Researcher: The starting design is an 86-residue minibinder against an acyl-CoA thioesterase from Amycolatopsis. How does it sit?

Target: MPEPFVRNIPTRWTDFDANRHANNAVYLTYLEHLRDSFFIQAGIRRDSTVLASANLTFITAIPLDVTEVRGSLACVRVGRSSITTTEILAADGAPAMEATSVSVYVDEHGRPAPVPDHVRRQLDAYRIPVSTGEEHL

Starting binder: QANIMKKIKAAIAEPMEGATRAKANLVFPGNIVYVKIKATFKEDGETTIRTYDYAFEDKKGDDDWQLIALGVADNDDDVVFFLFDN

Here is the predicted structure of the unmutated complex.
């Protein structure tokens, strides 16, 4: 049964700017934390992935009074070496950011390597089907 | 890859300030990183979609990423490019 990976990420007072909202750069920090936590859970060594691309949608501001951001991550696809995930950051029960990230599993020399079978099995626990609506391949 | 993420975070902080919605695309091919930002601004009943195209380079491979180009365009206007020699 597929389930999203979930983490509550505490905000810090330094995350917020003079406009009383989290700085846009901090969203990336929350996403990094979420992905790092996920990869550790899946049995991936600290330095065994690199981010190859990301598409980010900034939906709404995170207000100063938010003390935790709920991060959720689902695995959409596992290729030979690539891991495609979707991420949602939510504040006050509403989405603040959505992302799609492609990470590449790498060997000790930083070159793409096959995702090990035991890692692939762990990733399957967080796998969700791709929507069949208007998507292409 | 930590140094380039600091550069990206700095790049998205100010240009998107005041936007009602924004999207960013990040691509990391080798020693060049591309960041495309589309930000929507609504002011006085007018909507402006501003696109920022950043290119960063690690010329020596030592994690010293430098901004080498920035393109800016509003809506369908011509892109204004800024080139940097570091």
């Amino acid at each position: 049964m597929p389930e999203p990976f979930v983490r509550n990420i505490p905000t810090r007072w330094t995350d917020f700017d003079a406009n009383r909202h989290a700085n846009n750069a901090v969203y990336l920090t929350y996403l990094e934390h979420l992905r790092d936590s996920f990869f550790i859970q899946a049995g991936i060594r600290r330095d065994s992935t690199v981010l190859a691309s990301a598409n980010l949608t900034f939906i709404t501001a995170i207000p100063l009074d938010v003390t935790e951001v709920r991060g959720s991550l689902a695995c959409v696809r596992v290729g030979r070496s690539s891991i495609t995930t979707t991420e949602i950051l939510a504040a006050d029960g509403a989405p603040a950011m959505e992302a799609t990230s492609v990470s590449v599993y790498v060997d000790e020399h930083g070159r793409p390597a096959p995702v090990p079978d035991h890692v692939r099995r762990q990733l399957d626990a967080y796998r969700i089907p791709v929507s069949t609506g208007e998507e292409h391949l | 890859q930590a140094n380039i993420m600091k550069k990206i975070k700095a790049a998205i902080a100010e240009p998107m300030e005041g936007a009602t919605r924004a999207k960013a695309n990040l691509v990391f091919p080798g020693n060049i990183v591309y960041v495309k930002i589309k930000a929507t601004f609504k002011e006085d009943g007018e909507t402006t979609i501003r696109t920022y195209d950043y290119a960063f380079e690690d010329k020596k491979g030592d994690d010293d990423w430098q901004l080498i180009a920035l393109g800016v365009a509003d809506n369908d206007d011509d892109v204004v490019f800024f080139l940097f020699d570091n």

Modeller: The structures and binding outcomes here are all computed, not measured. The binder's first strand pairs with a target strand: binder A22, A24, L26 and F28 make backbone hydrogen bonds to target F58, L56, A54 and A52, respectively. Alongside, the binder's first helix lays M5, K9, I12 and M16 against a helical stretch of the target. From here on, residues are the binder's unless labelled as the target's.

Researcher: Q1 hydrogen-bonds to the backbone of target L51, and I8 grazes target L28. What do Q1K and I8F do to the strength of the complex?

Modeller: They are predicted to weaken it greatly, leaving no reliable pose. Lysine may not replace glutamine's hydrogen bond, or phenylalanine may crowd the helix.

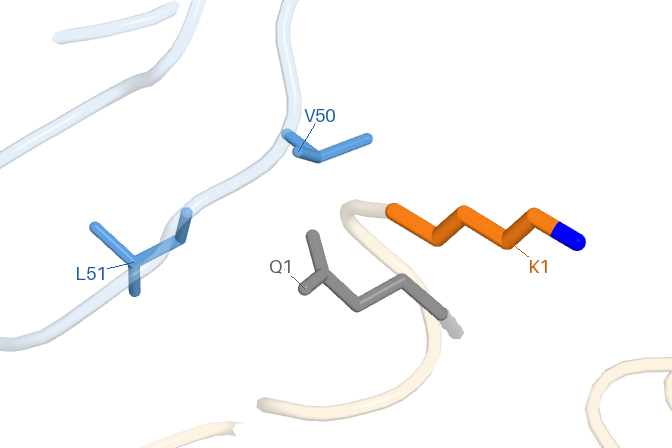
Q1K near target V50 and L51, with the old side chain gray, the new one orange and target residues blue. Throughout, dashed lines are the polar contacts of just the one model drawn; the text counts only contacts that most of the models share.

Researcher: A13 brushes target N23 and N24, and R21 brushes target T57, F58 and I59. Would A13Y with R21W leave binding unaffected?

Modeller: No, predicted binding drops sharply. Y13 only skims target N23, W21 finds no stable contact, and N25 loses its hydrogen bond to target A54. The added bulk may disturb the fit.

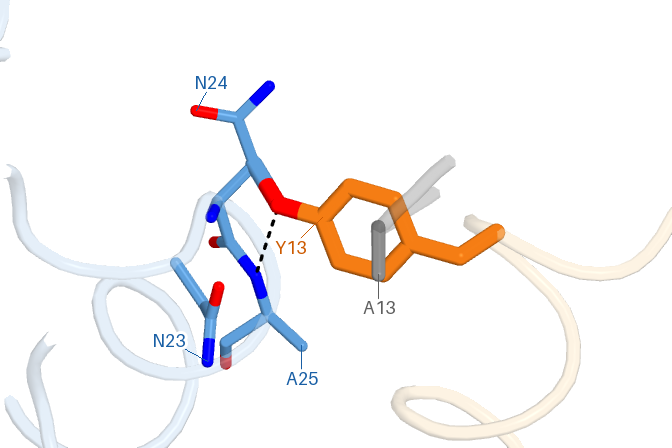
A13Y near target N23, N24 and A25.

Researcher: E17 hydrogen-bonds to target N19, K23 rests on target T57, and R21 lightly touches that strand. Do E17P, R21K and K23M make it bind better?

Modeller: No, it is predicted to bind far worse. M23 still meets target T57, but P17 and K21 hold no contact, and N25 again lets go of target A54. Proline removes a hydrogen-bonding side chain and may constrain the loop.

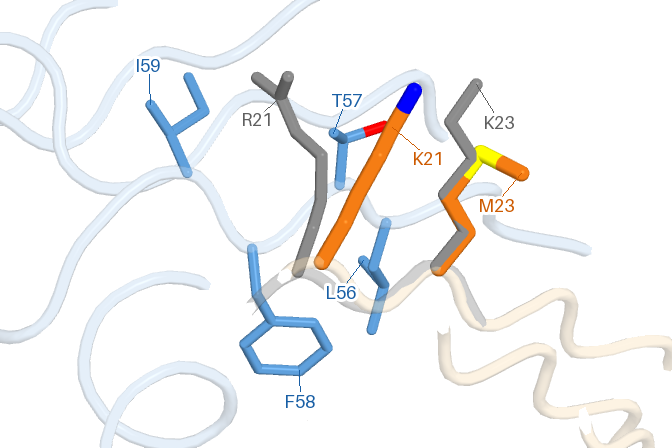
K23M and R21K near target L56, T57, F58 and I59.

Researcher: M16 lies against target N24 and F58, and A24 against target L56. Is M16L with A24V a gain in affinity?

Modeller: Yes, predicted affinity improves, and this candidate becomes the parent sequence. L16 keeps methionine's partners, V24 reaches target F58 as well as L56, and Q1 gains target V50. Valine suits strands and may fill this hydrophobic patch better, though either swap could contribute.

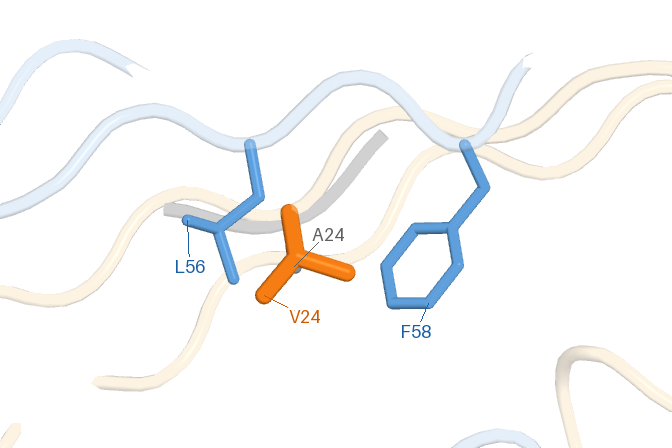
A24V near target L56 and F58.

Researcher: E17 bonds to target N19 but sits near the like-charged target D17. V27 grazes target A52 and S53, and F28 covers target L51 and A52. What do E17Y, V27I and F28L do?

Modeller: Nothing notable in the prediction, so the parent stays. Y17 rests on target N19, I27 grazes target A52, and L28 keeps phenylalanine's contacts. Relief of the charge repulsion may offset the lost hydrogen bond.

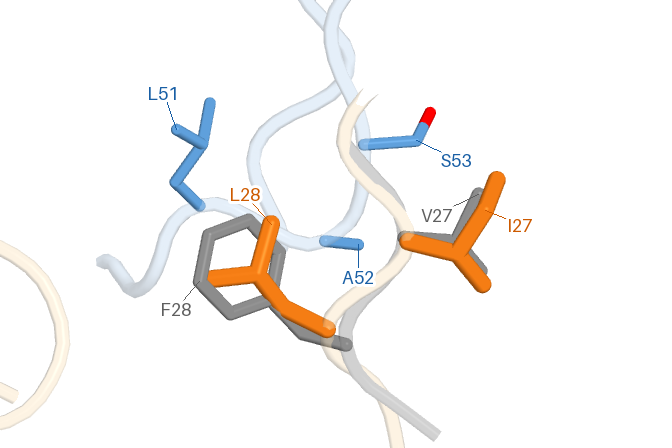
F28L and V27I near target L51, A52 and S53.

Researcher: Take F28L, over target L51 and A52, with V33T, where valine has no lasting target contact. Is binding unaffected?

Modeller: No, predicted binding rises, and both swaps enter the parent sequence. L28 keeps the same partners and T33, on the second strand, has none, so the contacts don't explain the gain.

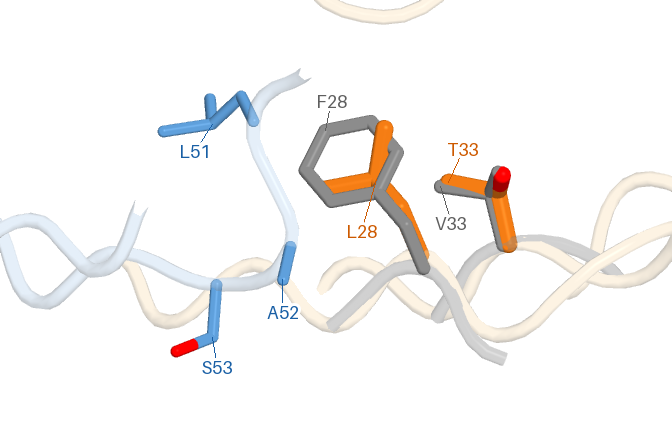
F28L and V33T, with target L51, A52 and S53.

Researcher: K9 lies across target A25, L28 and T29, with a hydrogen bond to target T29 and a salt bridge to target E32. V24 meets target L56 and F58, and N25 hydrogen-bonds to target A54 and N55. Do K9M, V24F and N25Y help?

Modeller: No, predicted binding is much worse and the binder shifts. M9 and Y25 lose those polar bonds. F24 pairs with target A54 instead of L56, and T20 pairs with target F58. The strand has slipped in register, perhaps because phenylalanine is too large for valine's place.

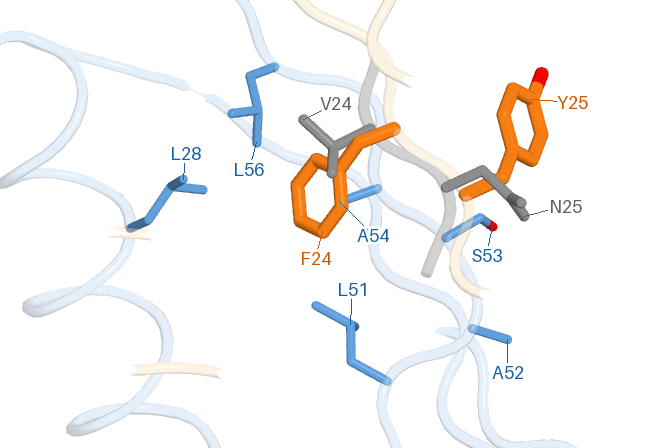
V24F and N25Y near target L28, L51, A54 and L56, with the old binder overlaid on the new pose.

Researcher: A13 skims target N24, and K23 rests on target T57. Do A13F and K23Y raise affinity?

Modeller: No, they greatly reduce predicted affinity. F13 meets target N23 and A25, while Y23 lands on target S53, N55 and L137. The binder moves, separating Q1 from target L51 and K9 from target A25. The rings seem to gain contacts at the original alignment's expense.

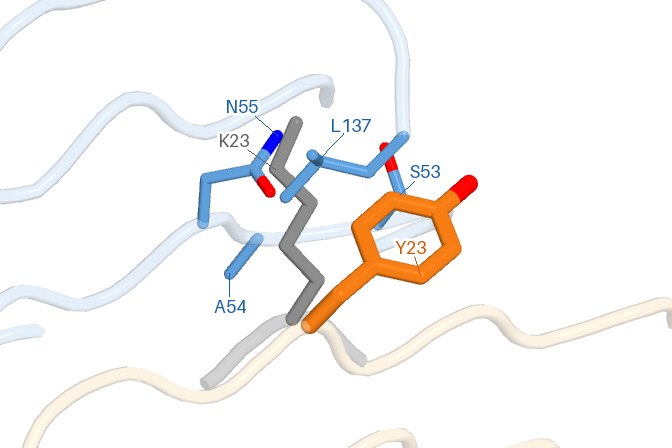
K23Y near target S53, A54, N55 and L137, with the old binder overlaid on the new pose.

Researcher: R21 grazes target F58, and L28 sits on target L51 and A52. What do R21L and L28D do to the complex?

Modeller: They weaken it severely in the prediction, and no dependable pose emerges. Aspartate would put a charge against hydrophobic side chains, a plausible cause, although losing R21 may also matter.

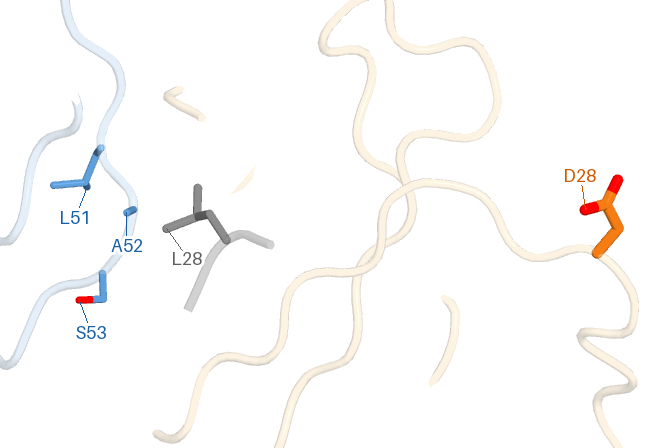
L28D near target L51, A52 and S53, with the variant overlaid on the earlier pose.

Researcher: L16 touches target N24 and F58, A22 pairs with target F58, and K23 meets target T57. Would L16F, A22S and K23I leave binding unchanged?

Modeller: No, predicted binding falls steeply, with no trustworthy placement. A bulky ring and a polar hydroxyl together may spoil the packing around target F58, but K23I could share the blame.

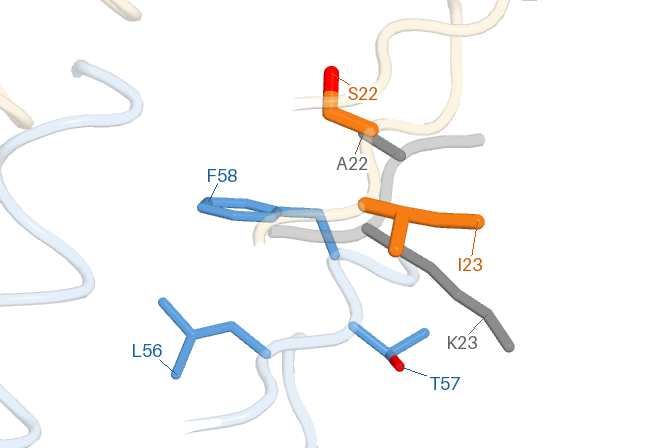
A22S and K23I near target L56, T57 and F58, with the variant overlaid on the earlier pose.

Researcher: M5 lies against target E32, and L28 against target L51 and A52. Do M5Y and L28M improve binding?

Modeller: No, predicted binding is worse. Both new residues keep those partners, but Q1 loses its hold on target L51. Tyrosine may displace the start of the chain.

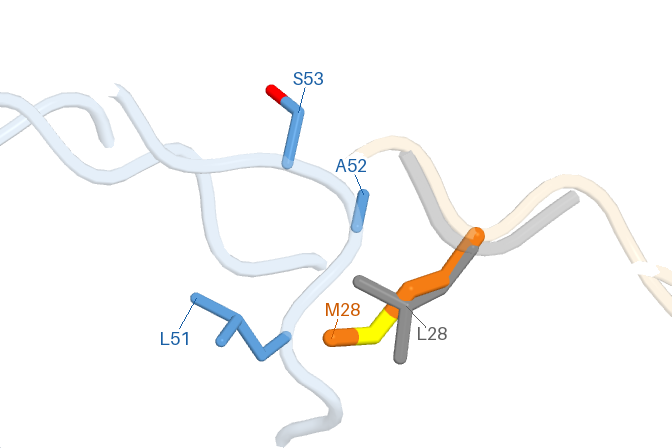
L28M near target L51, A52 and S53.

Researcher: With A13 just brushing target N24 and L28 on target L51 and A52, is A13R with L28F a gain in affinity?

Modeller: No, predicted affinity is about unchanged, so the parent stands. R13 adds a salt bridge to target D17 and a hydrogen bond to target N23, while F28 keeps leucine's contacts. Exposed polar bonds compete with water, which may limit their worth.

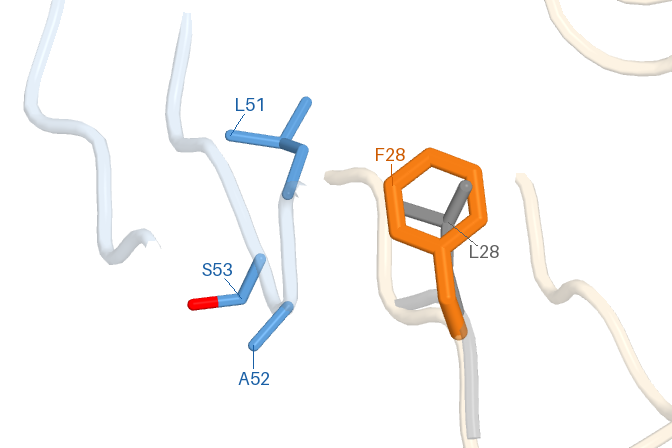
L28F near target L51, A52 and S53.

Researcher: I12 sits on target A25 and L28, L16 on target N24 and F58, and K23 on target T57. What do I12T, L16R and K23A do?

Modeller: They greatly weaken the modelled complex, which has no reliable pose. Making two hydrophobic helix positions polar probably undermines that face, and K23A shortens a contacting side chain too.

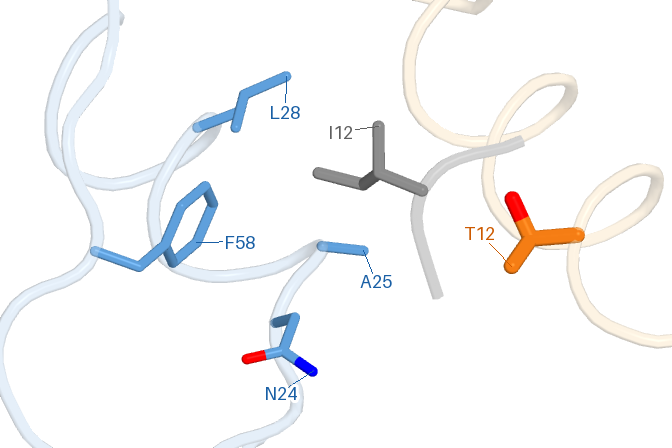
I12T near target N24, A25, L28 and F58, with the variant overlaid on the earlier pose.

Researcher: M5 touches target E32, and E17 sits near the negative target D17. Is binding unaffected by M5Y with E17L?

Modeller: No, predicted binding drops. L17 removes the repulsion but only skims target N19 and N24. Y5 meets target E32 and L51, while Q1 loses target V50 and L51. Both M5Y candidates dislodge Q1, which points toward the tyrosine.

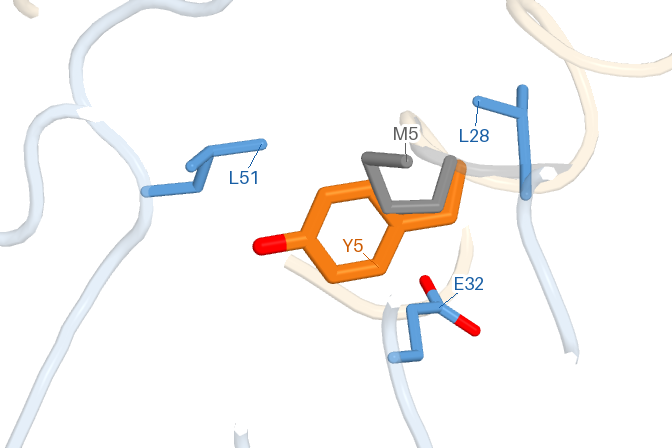
M5Y near target L28, E32 and L51.

Researcher: P29 on the first strand, V79 in a loop and L83 on the fifth strand have no stable target contacts. Do P29A, V79M and L83Y make it bind better?

Modeller: Yes, predicted binding goes up, and this becomes the parent sequence. The new residues make no stable target contacts either, so any explanation is indirect. Replacing proline restores a backbone NH and might steady the strand, but no swap is isolated.

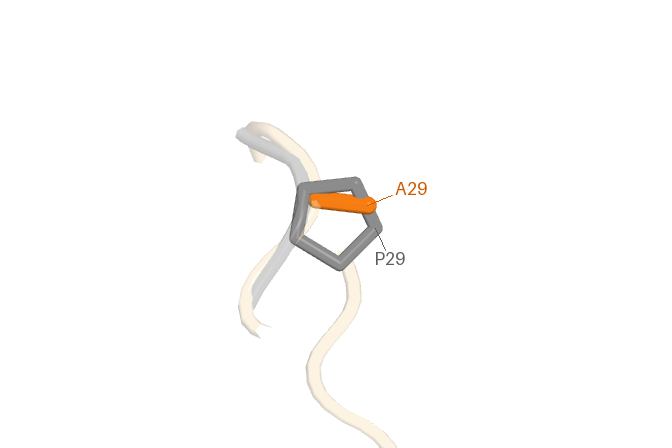
P29A, with no target residue close enough to draw.

Researcher: V27 grazes target A52 and S53, and E46, on the third strand, has no lasting target contact. Do V27I and E46K add affinity?

Modeller: No, predicted affinity stays much the same, and neither is kept. I27 grazes the same residues and K46 stays clear, so both positions seem peripheral.

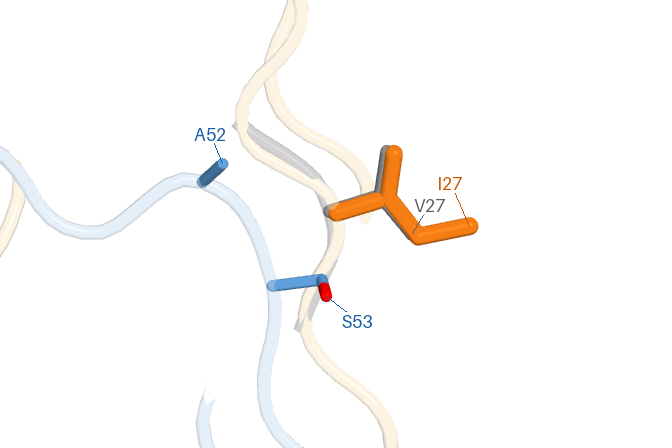
V27I near target A52 and S53.

Researcher: L16 contacts target N24 and F58, and A22 pairs with target F58. What do L16T and A22V do?

Modeller: Nothing notable is predicted, so the parent remains. T16 hydrogen-bonds to target N24, and V22 keeps the pairing and packing. E17 loses target N19, V24 loses target F58, and I12 trades target A25 for N24. Gains and losses may cancel.

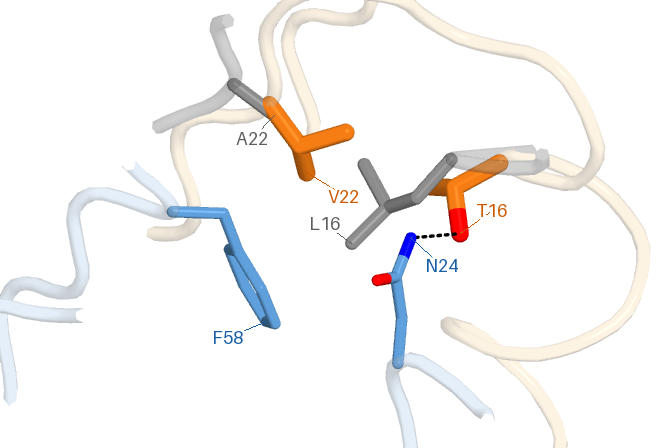
A22V and L16T near target N24 and F58.

Researcher: In this parent, M5 rests on target L51 and R21 brushes target F58. Would M5R and R21M leave binding unaffected?

Modeller: No, predicted binding drops sharply. R5 forms salt bridges with target E32 and D36, and M21 meets target T57, but the binder shifts and Q1 loses target V50 and L51. The new charge pairs may favor a poorer alignment.

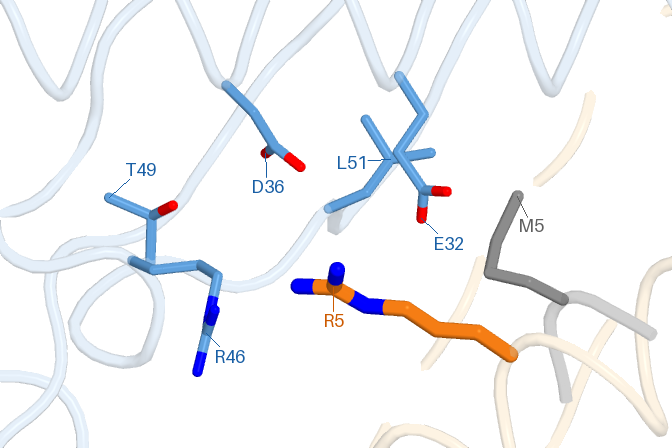
M5R near target E32, D36, R46, T49 and L51.

Researcher: R21 grazes target F58 and K23 lies on target T57. Do R21G and K23A help?

Modeller: No, predicted binding is far worse. G21 and A23 only skim the target. A22 and V24 lose their backbone bonds to target F58 and L56, and T20 takes over target F58. Flexible glycine and the shorter side chains may let the strand slide.

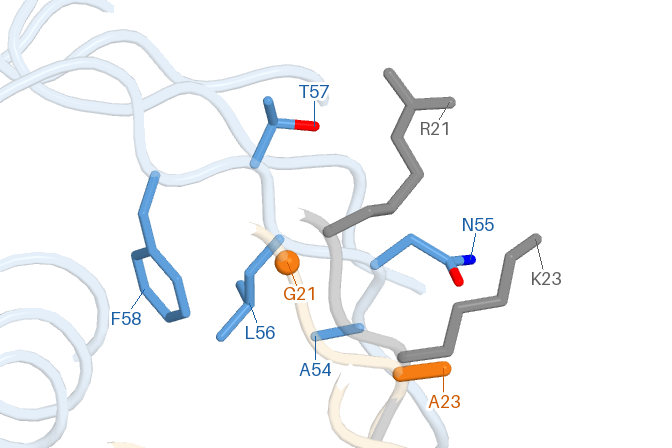
K23A and R21G along target A54 to F58, with the old binder overlaid on the new pose.

Researcher: Which design comes out best overall?

Modeller: The one carrying M16L, A24V, F28L, P29A, V33T, V79M and L83Y. It is predicted to bind far better than the start, with a confidently modelled interface.

Final binder: QANIMKKIKAAIAEPLEGATRAKVNLVLAGNITYVKIKATFKEDGETTIRTYDYAFEDKKGDDDWQLIALGVADNDDDMVFFYFDN

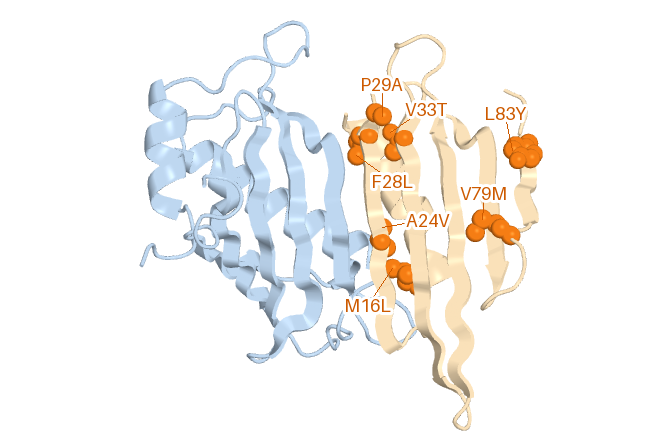
The final complex, with the target pale blue, the binder pale orange and the changed side chains as orange spheres.

Researcher: So what does this target want from a binder?

Modeller: The predictions favor a strand held in register along target A52 to F58. That means compact hydrophobic residues at binder 22 and 24, leucine at 26, leucine or phenylalanine at 28, and N25 for its hydrogen bonds. They favor keeping R21 and K23: every candidate changing either fares far worse, though always with other swaps present.

On the helix, they favor hydrophobic I12 and L16 against target L28 and F58, with threonine tolerated at 16 alongside V22. K9 supplies bonds to target T29 and E32, and M5 leaves Q1 room to hold target L51.

They disfavor candidates with aromatic rings at 5, 13, 16 or 24, or with charges at 5, 16 or 28. Extra salt bridges bring no predicted gain here, and keeping the strand aligned appears to matter more than adding contacts.